# Changing an antibody's contacts with a pre-16S rRNA nuclease

The target is a putative pre-16S rRNA nuclease from Mycoplasmatota, possibly a single domain of the protein.

Target sequence: MRKLALDLGSKSCGFAITDYFEIIPSGLENFIYTEGQFDEVLNRIEYWLNQYKNEIDGLVIGYPLKISGEKSQTTLMVEVFIELIKTKFNLPIVLINEQYSTKRAQETLMSAGLNNKKRKQFKDKLAAVFILQDYLDYYKK

The binder is an antibody Fv with a heavy chain (HC) and a light chain (LC).

Starting design: VH: QVQLVQSGAEVKKPGASVKVSCKASGYLFVLYVMHWVRQAPGQGLEWMGYILPIVNKIKYNEKFRGKATMTSDTSASTAYMELSSLRSDDTAVYYCARNAEFSSSLAYWGQGTTVTVSS VL: DIVMTQSPSTLSASVGDRVTITCKASQDVRRYLAWYQQKPGKAPKLLISDADSLESGVPSRFSGSGSGTEFTLTISSLQPDDFATYFCQQHFSFPYTFGQGTKLEIK

Backbone model:
Amino acid sequence: MRKLALDLGSKSCGFAITDYFEIIPSGLENFIYTEGQFDEVLNRIEYWLNQYKNEIDGLVIGYPLKISGEKSQTTLMVEVFIELIKTKFNLPIVLINEQYSTKRAQETLMSAGLNNKKRKQFKDKLAAVFILQDYLDYYKK
Amino acid sequence: QVQLVQSGAEVKKPGASVKVSCKASGYLFVLYVMHWVRQAPGQGLEWMGYILPIVNKIKYNEKFRGKATMTSDTSASTAYMELSSLRSDDTAVYYCARNAEFSSSLAYWGQGTTVTVSS
Amino acid sequence: DIVMTQSPSTLSASVGDRVTITCKASQDVRRYLAWYQQKPGKAPKLLISDADSLESGVPSRFSGSGSGTEFTLTISSLQPDDFATYFCQQHFSFPYTFGQGTKLEIK
């Protein structure tokens, strides 16, 4: 079945999804939300679960650690968010350590020739695709 | 607005090769799967395979493995399909097509490239 | 490979008619069935994805239904612009496969 990947930022969340056979990672959206209002993101997760007719059987969440392994403010935010997901959804969660996902996304968009404006539009969606690809390469067999 | 513009018609002899291009605009090329579909004269549609540029993932329909080679140039937002060792039954219109925003259905199509293999 | 079989192969109808084209999959494709319209010398045009989801800009006289192995495309009141060839396609499992087509002709 499908996996839904999230790259949560403070003001936006990137979404990506697999096909039914978990072969292709596809970007879904860069969801803009009100900082601190995680209910907006939870409602968006529910929206995507319903759009895919309950074919999503797991969540893949980017877990940002500093290169040192220390927790950042973003790490702590994601941990709070994960607990909210667990209270609302009965879905398995896989965490993907994504120390460089935003930087990889920026570098990919630069190599594709996009200007700064376009790169900002797509970076979280692209990071979510990279998170999902890492899941497919190393966690699904 | 999404546009896919393909290279022009080709006439080739058996044994030659041909490279069809598909230039994309109006969207972020690397994020979407590009499919190739062929239609022989008076025939239906056949899915040939796809390329996903962001992760350089390619899948061929087994019928076309070894016949078709799919590549892309991310800086030019262009997908390519090369057909090798052409035979008369490779005569067809070749389409590139991109998936819909939230579905794997084929929402956007190039105008098609006619490849004629004559001898 | 999943074989997609359309019926009828050719359909003659008049402006104003209600027409139905059927598509049968050799295996369960769930809802992952698309319908395309193709006119001579043109690329296919996506009408319906996911069995019943009408694409933006497609007239509401087009509708789709079905799931699993049996699907229908319905045109509620045929217009002159609707005379074309129609293809179903499963977009569930690789390789994606198309029906052989249904040519809709003016009577």
């Amino acid at each position: 079945m499908r996996k839904l990947a999230l790259d949560l930022g403070s003001k936006s969340c990137g979404f990506a999804i697999t096909d039914y056979f978990e072969i292709i990672p596809s970007g879904l959206e860069n969801f803009i939300y009100t900082e601190g209002q995680f209910d907006e993101v939870l409602n968006r997760i529910e929206y995507w679960l319903n759009q895919y007719k309950n074919e999503i059987d797991g969540l893949v969440i980017g877990y940002p650690l500093k290169i040192s392994g220390e927790k950042s403010q973003t790490t702590l935010m994601v941990e709070v968010f994960i607990e909210l997901i667990k209270t609302k959804f009965n879905l398995p969660i896989v965490l993907i350590n994504e120390q460089y996902s935003t930087k990889r996304a920026q570098e990919t968009l630069m190599s594709a020739g996009l200007n700064n404006k376009k790169r900002k539009q797509f970076k979280d969606k692209l990071a979510a695709v990279f998170i999902l690809q890492d899941y497919l390469d190393y966690y699904k067999k | 607005q999404v546009q896919l513009v393909q290279s022009g018609a080709e006439v080739k002899k058996p044994g030659a090769s041909v490279k069809v291009s598909c230039k994309a605009s109006g969207y972020l090329f690397v994020l979407y799967v590009m499919h190739w579909v062929r239609q022989a004269p008076g025939q239906g549609l056949e899915w040939m395979g796809y390329i996903l540029p962001i992760v350089n993932k390619i899948k061929y329909n087994e019928k076309f493995r070894g016949k078709a080679t799919m590549t892309s140039d991310t800086s030019a937002s262009t997908a390519y399909m090369e057909l090798s060792s052409l035979r008369s039954d490779d005569t067809a219109v070749y389409y590139c097509a991109r998936n819909a925003e939230f579905s794997s259905s084929l929402a956007y199509w190039g105008q098609g490239t006619t490849v004629t293999v004559s001898s | 490979d999943i074989v997609m079989t359309q019926s009828p192969s050719t359909l003659s109808a008049s402006v104003g008619d209600r027409v139905t084209i059927t598509c049968k999959a050799s295996q369960d494709v769930r809802r992952y069935l698309a319908w395309y319209q193709q006119k001579p010398g043109k690329a296919p045009k996506l009408l319906i994805s996911d069995a019943d989801s009408l694409e933006s800009g497609v007239p509401s006289r087009f509708s789709g239904s079905g799931s699993g192995t049996e699907f229908t495309l319905t045109i509620s009141s045929l217009q002159p612009d609707d005379f074309a060839t129609y293809f179903c396609q499963q977009h569930f499992s690789f390789p994606y496969t198309f029906g052989q087509g249904t040519k809709l002709e003016i009577k």

The site on the target spans an exposed stretch from Tyr20 to Pro25, a largely nonpolar helical surface around Phe122, Leu126 and Phe130, and a charged patch of Arg2, Lys53 and Glu55 near Trp48 and Tyr52.

Binder residues always carry HC or LC, and unprefixed residues belong to the target. Numbering runs sequentially along each chain and follows no antibody scheme. All structures and effects come from computational prediction of the interface, not from measurement. Each step alters the parent, meaning the best design so far.

## Step 1: LC Tyr32→His

LC Tyr32, in CDR-L1, hydrogen-bonds to Arg2 and Glu55 and rests against the latter. With histidine, predicted affinity is far lower, and the parent stays. The variant cannot be placed reliably on the target, suggesting that this parent depends on the tyrosine's contacts.

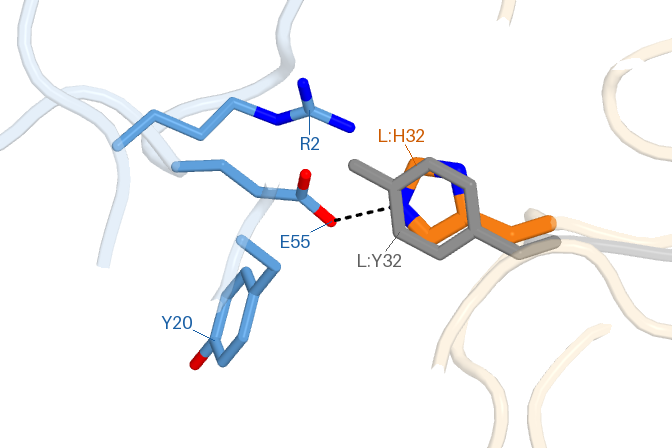
LC Tyr32→His near Arg2, Tyr20 and Glu55, with the old side chain gray, the new one orange and target residues blue. Dashes in these pictures mark polar contacts in a single prediction; some don't hold up in repeat predictions, and the text doesn't count them.

## Step 2: LC Tyr32→Asn

The same tyrosine, linking Arg2 and Glu55, becomes a small amide. This design is predicted to bind far worse and is dropped. Its position on the target is uncertain, but asparagine is plausibly too short to bridge those partners.

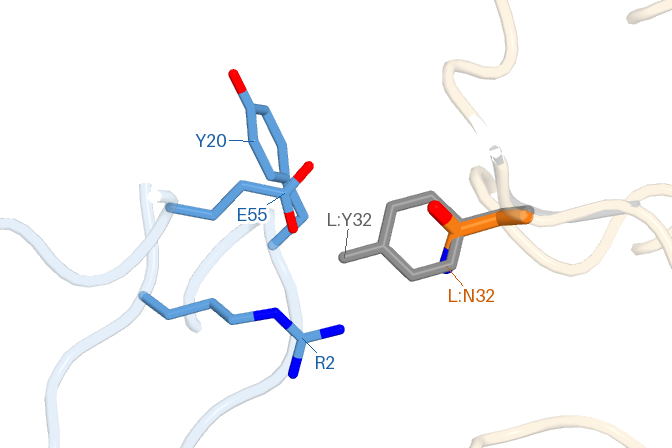
LC Tyr32→Asn, overlaid on the parent's pose, with Arg2, Tyr20 and Glu55.

## Step 3: LC Arg30→Tyr

LC Arg30, also in CDR-L1, lies against Tyr20 and forms a salt bridge with Glu55. The tyrosine variant is predicted to bind much more weakly, so arginine remains. No dependable complex emerges, though losing the charge that pairs with Glu55 is a likely cause.

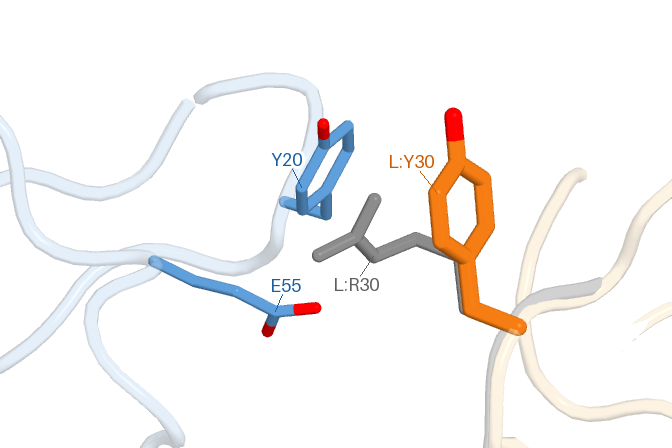
LC Arg30→Tyr beside Tyr20 and Glu55.

## Step 4: HC Ser104→Glu

HC Ser104 sits in CDR-H3 without a lasting target contact. Predicted affinity is higher with glutamate, and this design becomes the parent. The longer, acidic side chain forms a salt bridge with Arg2, which probably explains the gain. LC Tyr32 also now touches Tyr20.

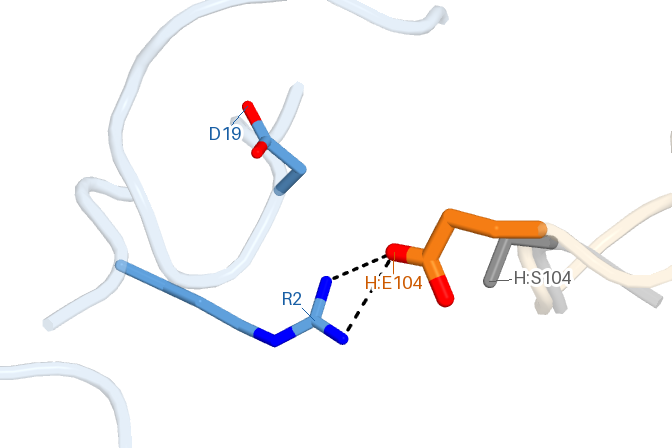
HC Ser104→Glu with Arg2 and Asp19.

## Step 5: LC Tyr32→Glu

In this parent, LC Tyr32 nestles among Arg2, Tyr20 and Glu55, keeping its hydrogen bonds. Glutamate here makes predicted affinity far lower and is discarded. The model finds no convincing arrangement. An acid might suit Arg2, but it gives up the ring and may repel Glu55.

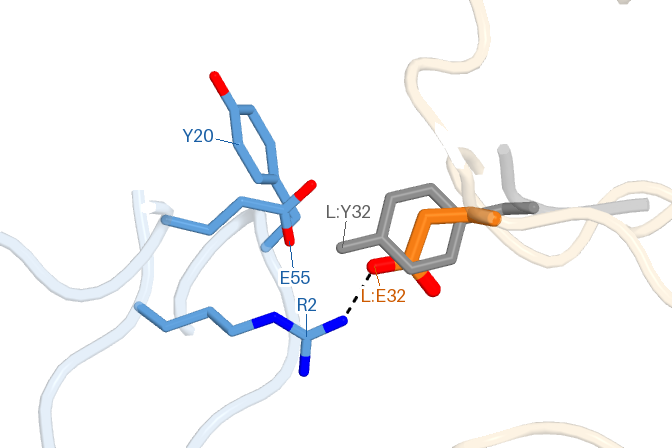
LC Tyr32→Glu with Arg2, Tyr20 and Glu55.

## Step 6: HC Leu52→Trp + HC Lys57→Tyr

In CDR-H2, HC Leu52 rests on Pro25, while HC Lys57 hydrogen-bonds to the backbone of Ile23. The variant is predicted to bind far worse, leaving the parent in place. Its contacts cannot be assigned with confidence. Bulky rings may crowd this stretch, although neither change is tested alone.

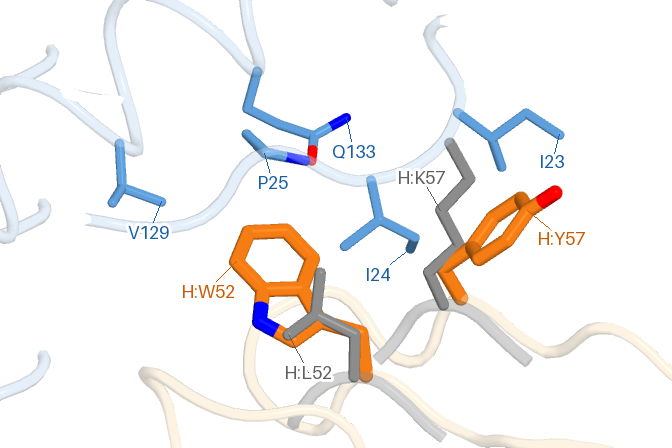
HC Leu52→Trp + HC Lys57→Tyr near Ile23, Ile24, Pro25, Val129 and Gln133.

## Step 7: HC Lys57→Val + LC Phe92→Val

HC Lys57 holds the Ile23 backbone, and LC Phe92, in CDR-L3, lies against Tyr20 and Phe21. With both valines, the antibody is predicted to bind more weakly, and neither is kept. HC Val57 loses touch with the target, while LC Val92 still meets both rings. The cost could come from the missing hydrogen bond, the smaller nonpolar surface, or both.

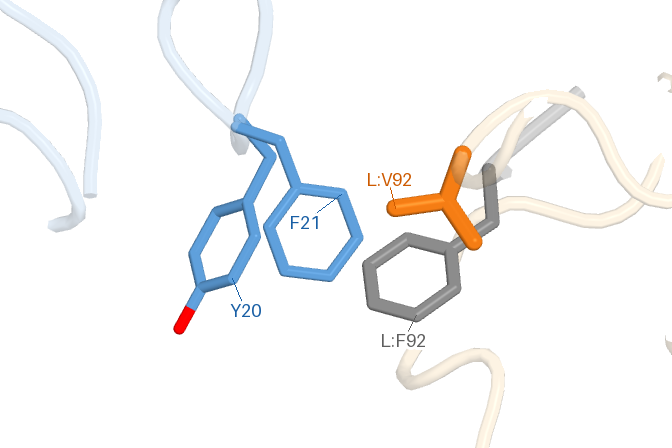
LC Phe92→Val against Tyr20 and Phe21.

## Step 8: LC Arg31→His

LC Arg31, in CDR-L1, touches Lys53 and pairs with Glu55, but sits near the similarly charged Arg2. Predicted affinity is about the same with histidine, so the parent stands. LC His31 keeps only the Lys53 contact, and HC Leu28 slips away from Leu114. Relief from repulsion may offset the lost salt bridge.

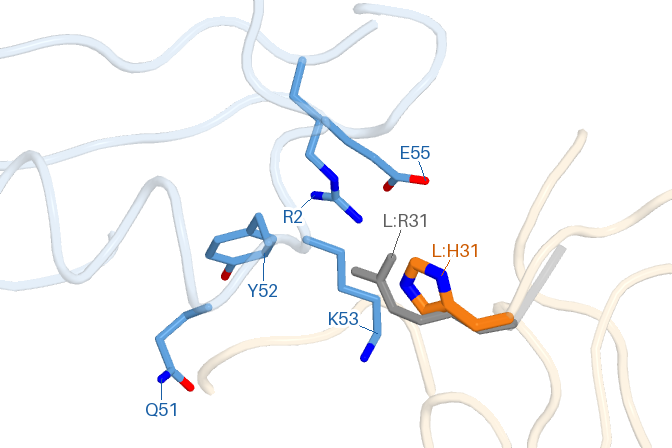
LC Arg31→His with Arg2, Gln51, Tyr52, Lys53 and Glu55.

## Step 9: HC Lys57→Gln

The lysine bonded to the Ile23 backbone becomes a neutral amide. This design is predicted to bind more tightly and is the new parent. HC Gln57 makes the same hydrogen bond, so the contacts do not explain the gain. Perhaps a neutral donor is cheaper to draw out of water than a charged one.

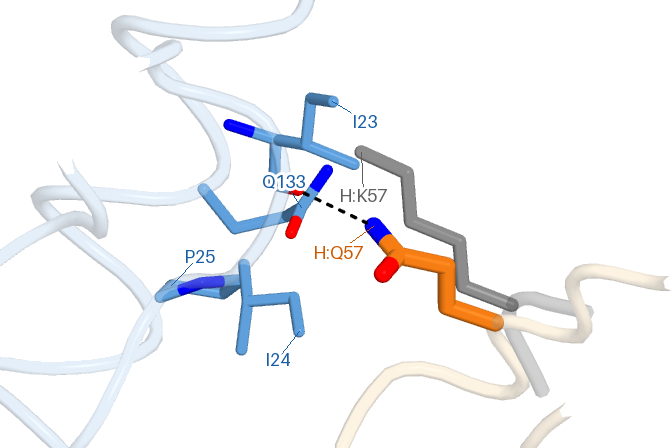
HC Lys57→Gln beside Ile23, Ile24, Pro25 and Gln133.

## Step 10: LC Tyr32→His

The change from step 1 returns, with LC Tyr32 now contacting Arg2, Tyr20 and Glu55. Predicted affinity is essentially unchanged, and the parent keeps tyrosine. LC His32 retains only a hydrogen bond to Glu55.

A change's effect can depend on its background. This parent has gained HC Glu104 and HC Gln57, and the glutamate's hold on Arg2 may make the tyrosine less necessary.

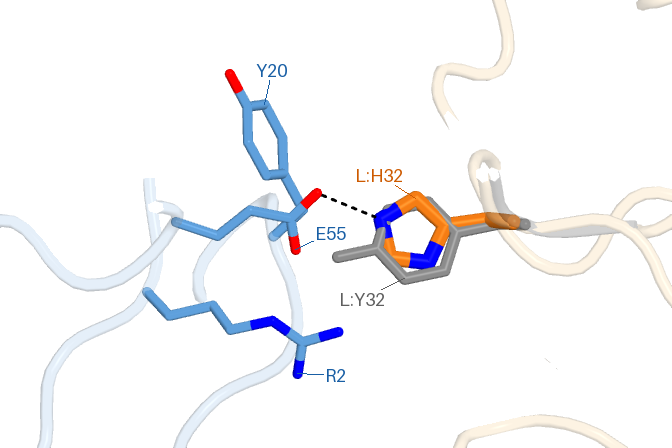
LC Tyr32→His among Arg2, Tyr20 and Glu55.

## Step 11: HC Tyr32→Phe

HC Tyr32, in CDR-H1, has no persistent partner on the target. The phenylalanine variant is predicted to bind about as well and is not adopted. It makes no stable contact either, so the hydroxyl probably contributes little.

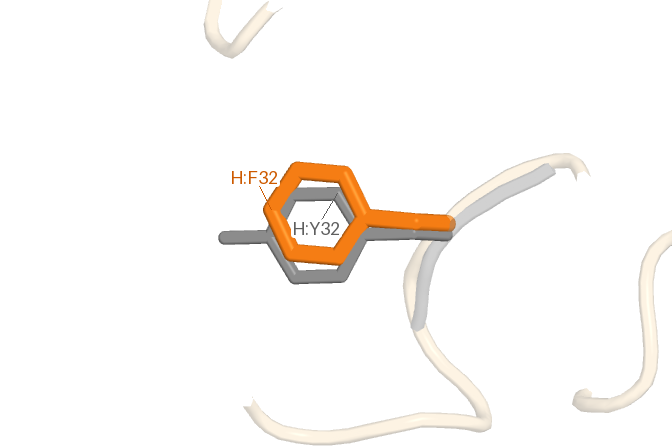
HC Tyr32→Phe, with no target residue near enough to draw.

## Step 12: HC Val55→Tyr

HC Val55, in CDR-H2, sits against Phe130 and Gln133. Predicted affinity is lower with tyrosine, so valine stays. The ring keeps those neighbours and adds a hydrogen bond to the Val129 backbone. However, HC Ile54 loses Val129, and HC Gln57 loses its bond to Ile23. The extra bulk apparently disrupts more than the new bond repays.

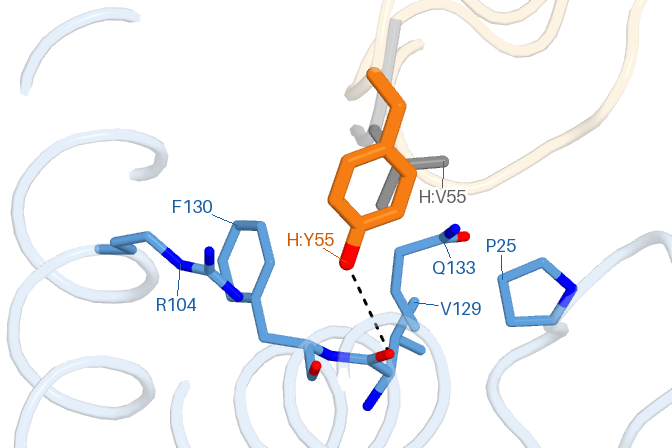
HC Val55→Tyr with Pro25, Arg104, Val129, Phe130 and Gln133.

## Step 13: HC Leu28→Met + LC Tyr32→Asn

HC Leu28, in CDR-H1, meets Leu109, Leu114 and Phe122, while LC Tyr32 engages Arg2, Tyr20 and Glu55. The combination is predicted to bind worse and is set aside. HC Met28 additionally reaches Leu126, but LC Asn32 only grazes Arg2 and Glu55. LC Arg31 moves clear of Arg2 and loses its Glu55 salt bridge. Step 2 makes asparagine the likelier cause, though that involved a different parent.

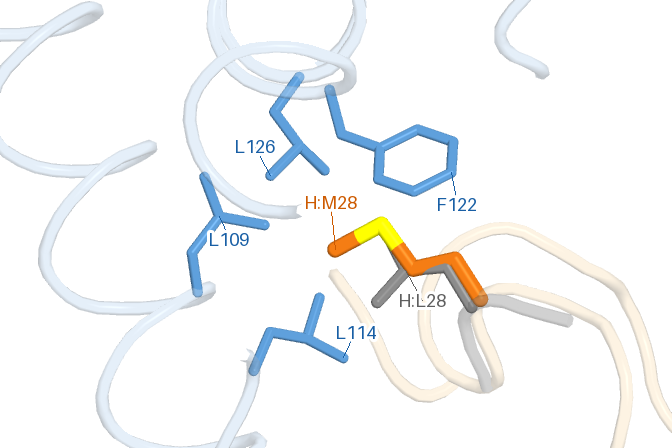
HC Leu28→Met near Leu109, Leu114, Phe122 and Leu126.

## Step 14: HC Phe102→Val + LC Tyr32→Arg

HC Phe102, in CDR-H3, presses against the target's Leu28 and Trp48, and its backbone hydrogen-bonds to Tyr52. LC Tyr32 still touches Arg2, Tyr20 and Glu55. Predicted affinity is far lower, and both changes are dropped.

HC Val102 keeps Trp48 and the backbone bond but loses the target's Leu28. LC Arg32 pairs with Glu55 while approaching the positive Arg2. LC Arg30 and LC Arg31 lose their Glu55 salt bridges, the former gaining a hydrogen bond to Tyr20 and the latter trading repulsion from Arg2 for repulsion from Lys53. Reduced packing and crowded positive charge may both contribute.

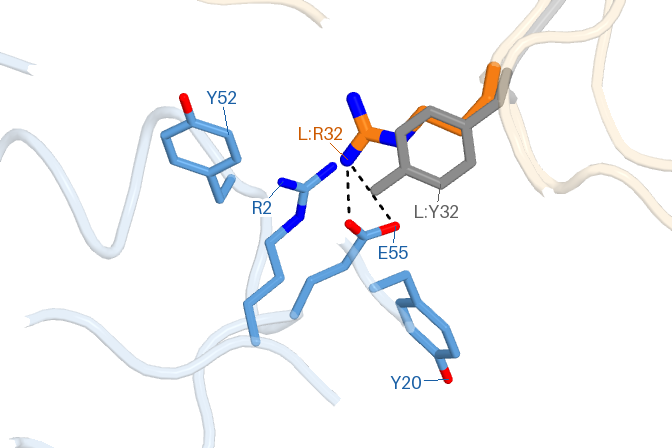
LC Tyr32→Arg with Arg2, Tyr20, Tyr52 and Glu55.

## Step 15: HC Leu31→Glu + LC Tyr32→His

HC Leu31, in CDR-H1, rests on Lys125 and Leu126, and LC Tyr32 contacts Arg2, Tyr20 and Glu55. The design is predicted to bind better, and both changes are kept. HC Glu31 gives up Leu126 but stays against Lys125 and forms a salt bridge with it. LC His32 hydrogen-bonds to Glu55. Because histidine alone makes little difference to this parent in step 10, the glutamate probably supplies the gain.

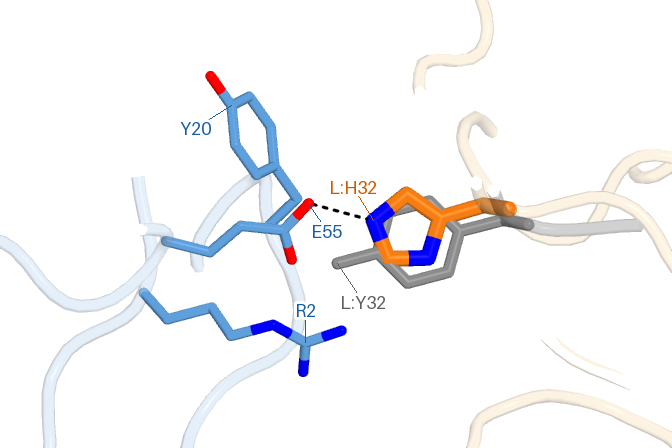
LC Tyr32→His beside Arg2, Tyr20 and Glu55.

## The resulting design

The best design carries HC Leu31→Glu + HC Lys57→Gln + HC Ser104→Glu + LC Tyr32→His. It is predicted to bind far more tightly than the starting antibody, and its interface is modelled with confidence.

Final design: VH: QVQLVQSGAEVKKPGASVKVSCKASGYLFVEYVMHWVRQAPGQGLEWMGYILPIVNQIKYNEKFRGKATMTSDTSASTAYMELSSLRSDDTAVYYCARNAEFSESLAYWGQGTTVTVSS VL: DIVMTQSPSTLSASVGDRVTITCKASQDVRRHLAWYQQKPGKAPKLLISDADSLESGVPSRFSGSGSGTEFTLTISSLQPDDFATYFCQQHFSFPYTFGQGTKLEIK

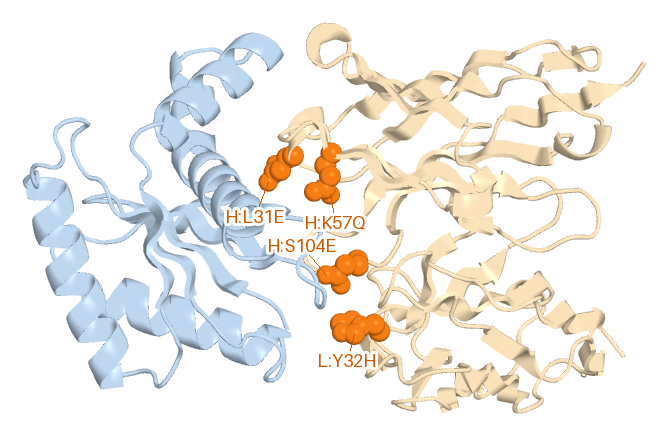
The whole final complex, with the target pale blue, the binder pale orange and the changed side chains as orange spheres.

## What this target wants from a binder

The predictions favor nonpolar packing supported by matched charges. HC Leu28, HC Ile54 and a compact HC Val55 cover the helical surface. HC Leu52 meets Pro25, HC Phe102 meets Trp48, and LC Phe92 lies against Tyr20 and Phe21. HC Val33, HC Tyr50 and LC Phe94 gather around Ile24. Most of these positions are never varied alone, so their individual importance is uncertain.

Among polar contacts, the predictions favor acids at HC 104 and probably HC 31, facing Arg2 and Lys125, and arginine at LC 30, facing Glu55. HC 57 suits a neutral hydrogen-bond donor for the Ile23 backbone. LC 32 suits a ring that can bond to Glu55, either tyrosine or, in the improved background, histidine.

The predictions argue against large aromatic replacements in CDR-H2, against asparagine or glutamate at LC 32, and against new contacts that displace existing ones. More tentatively, they discourage another arginine at LC 32 and shrinking the phenylalanines at HC 102 and LC 92.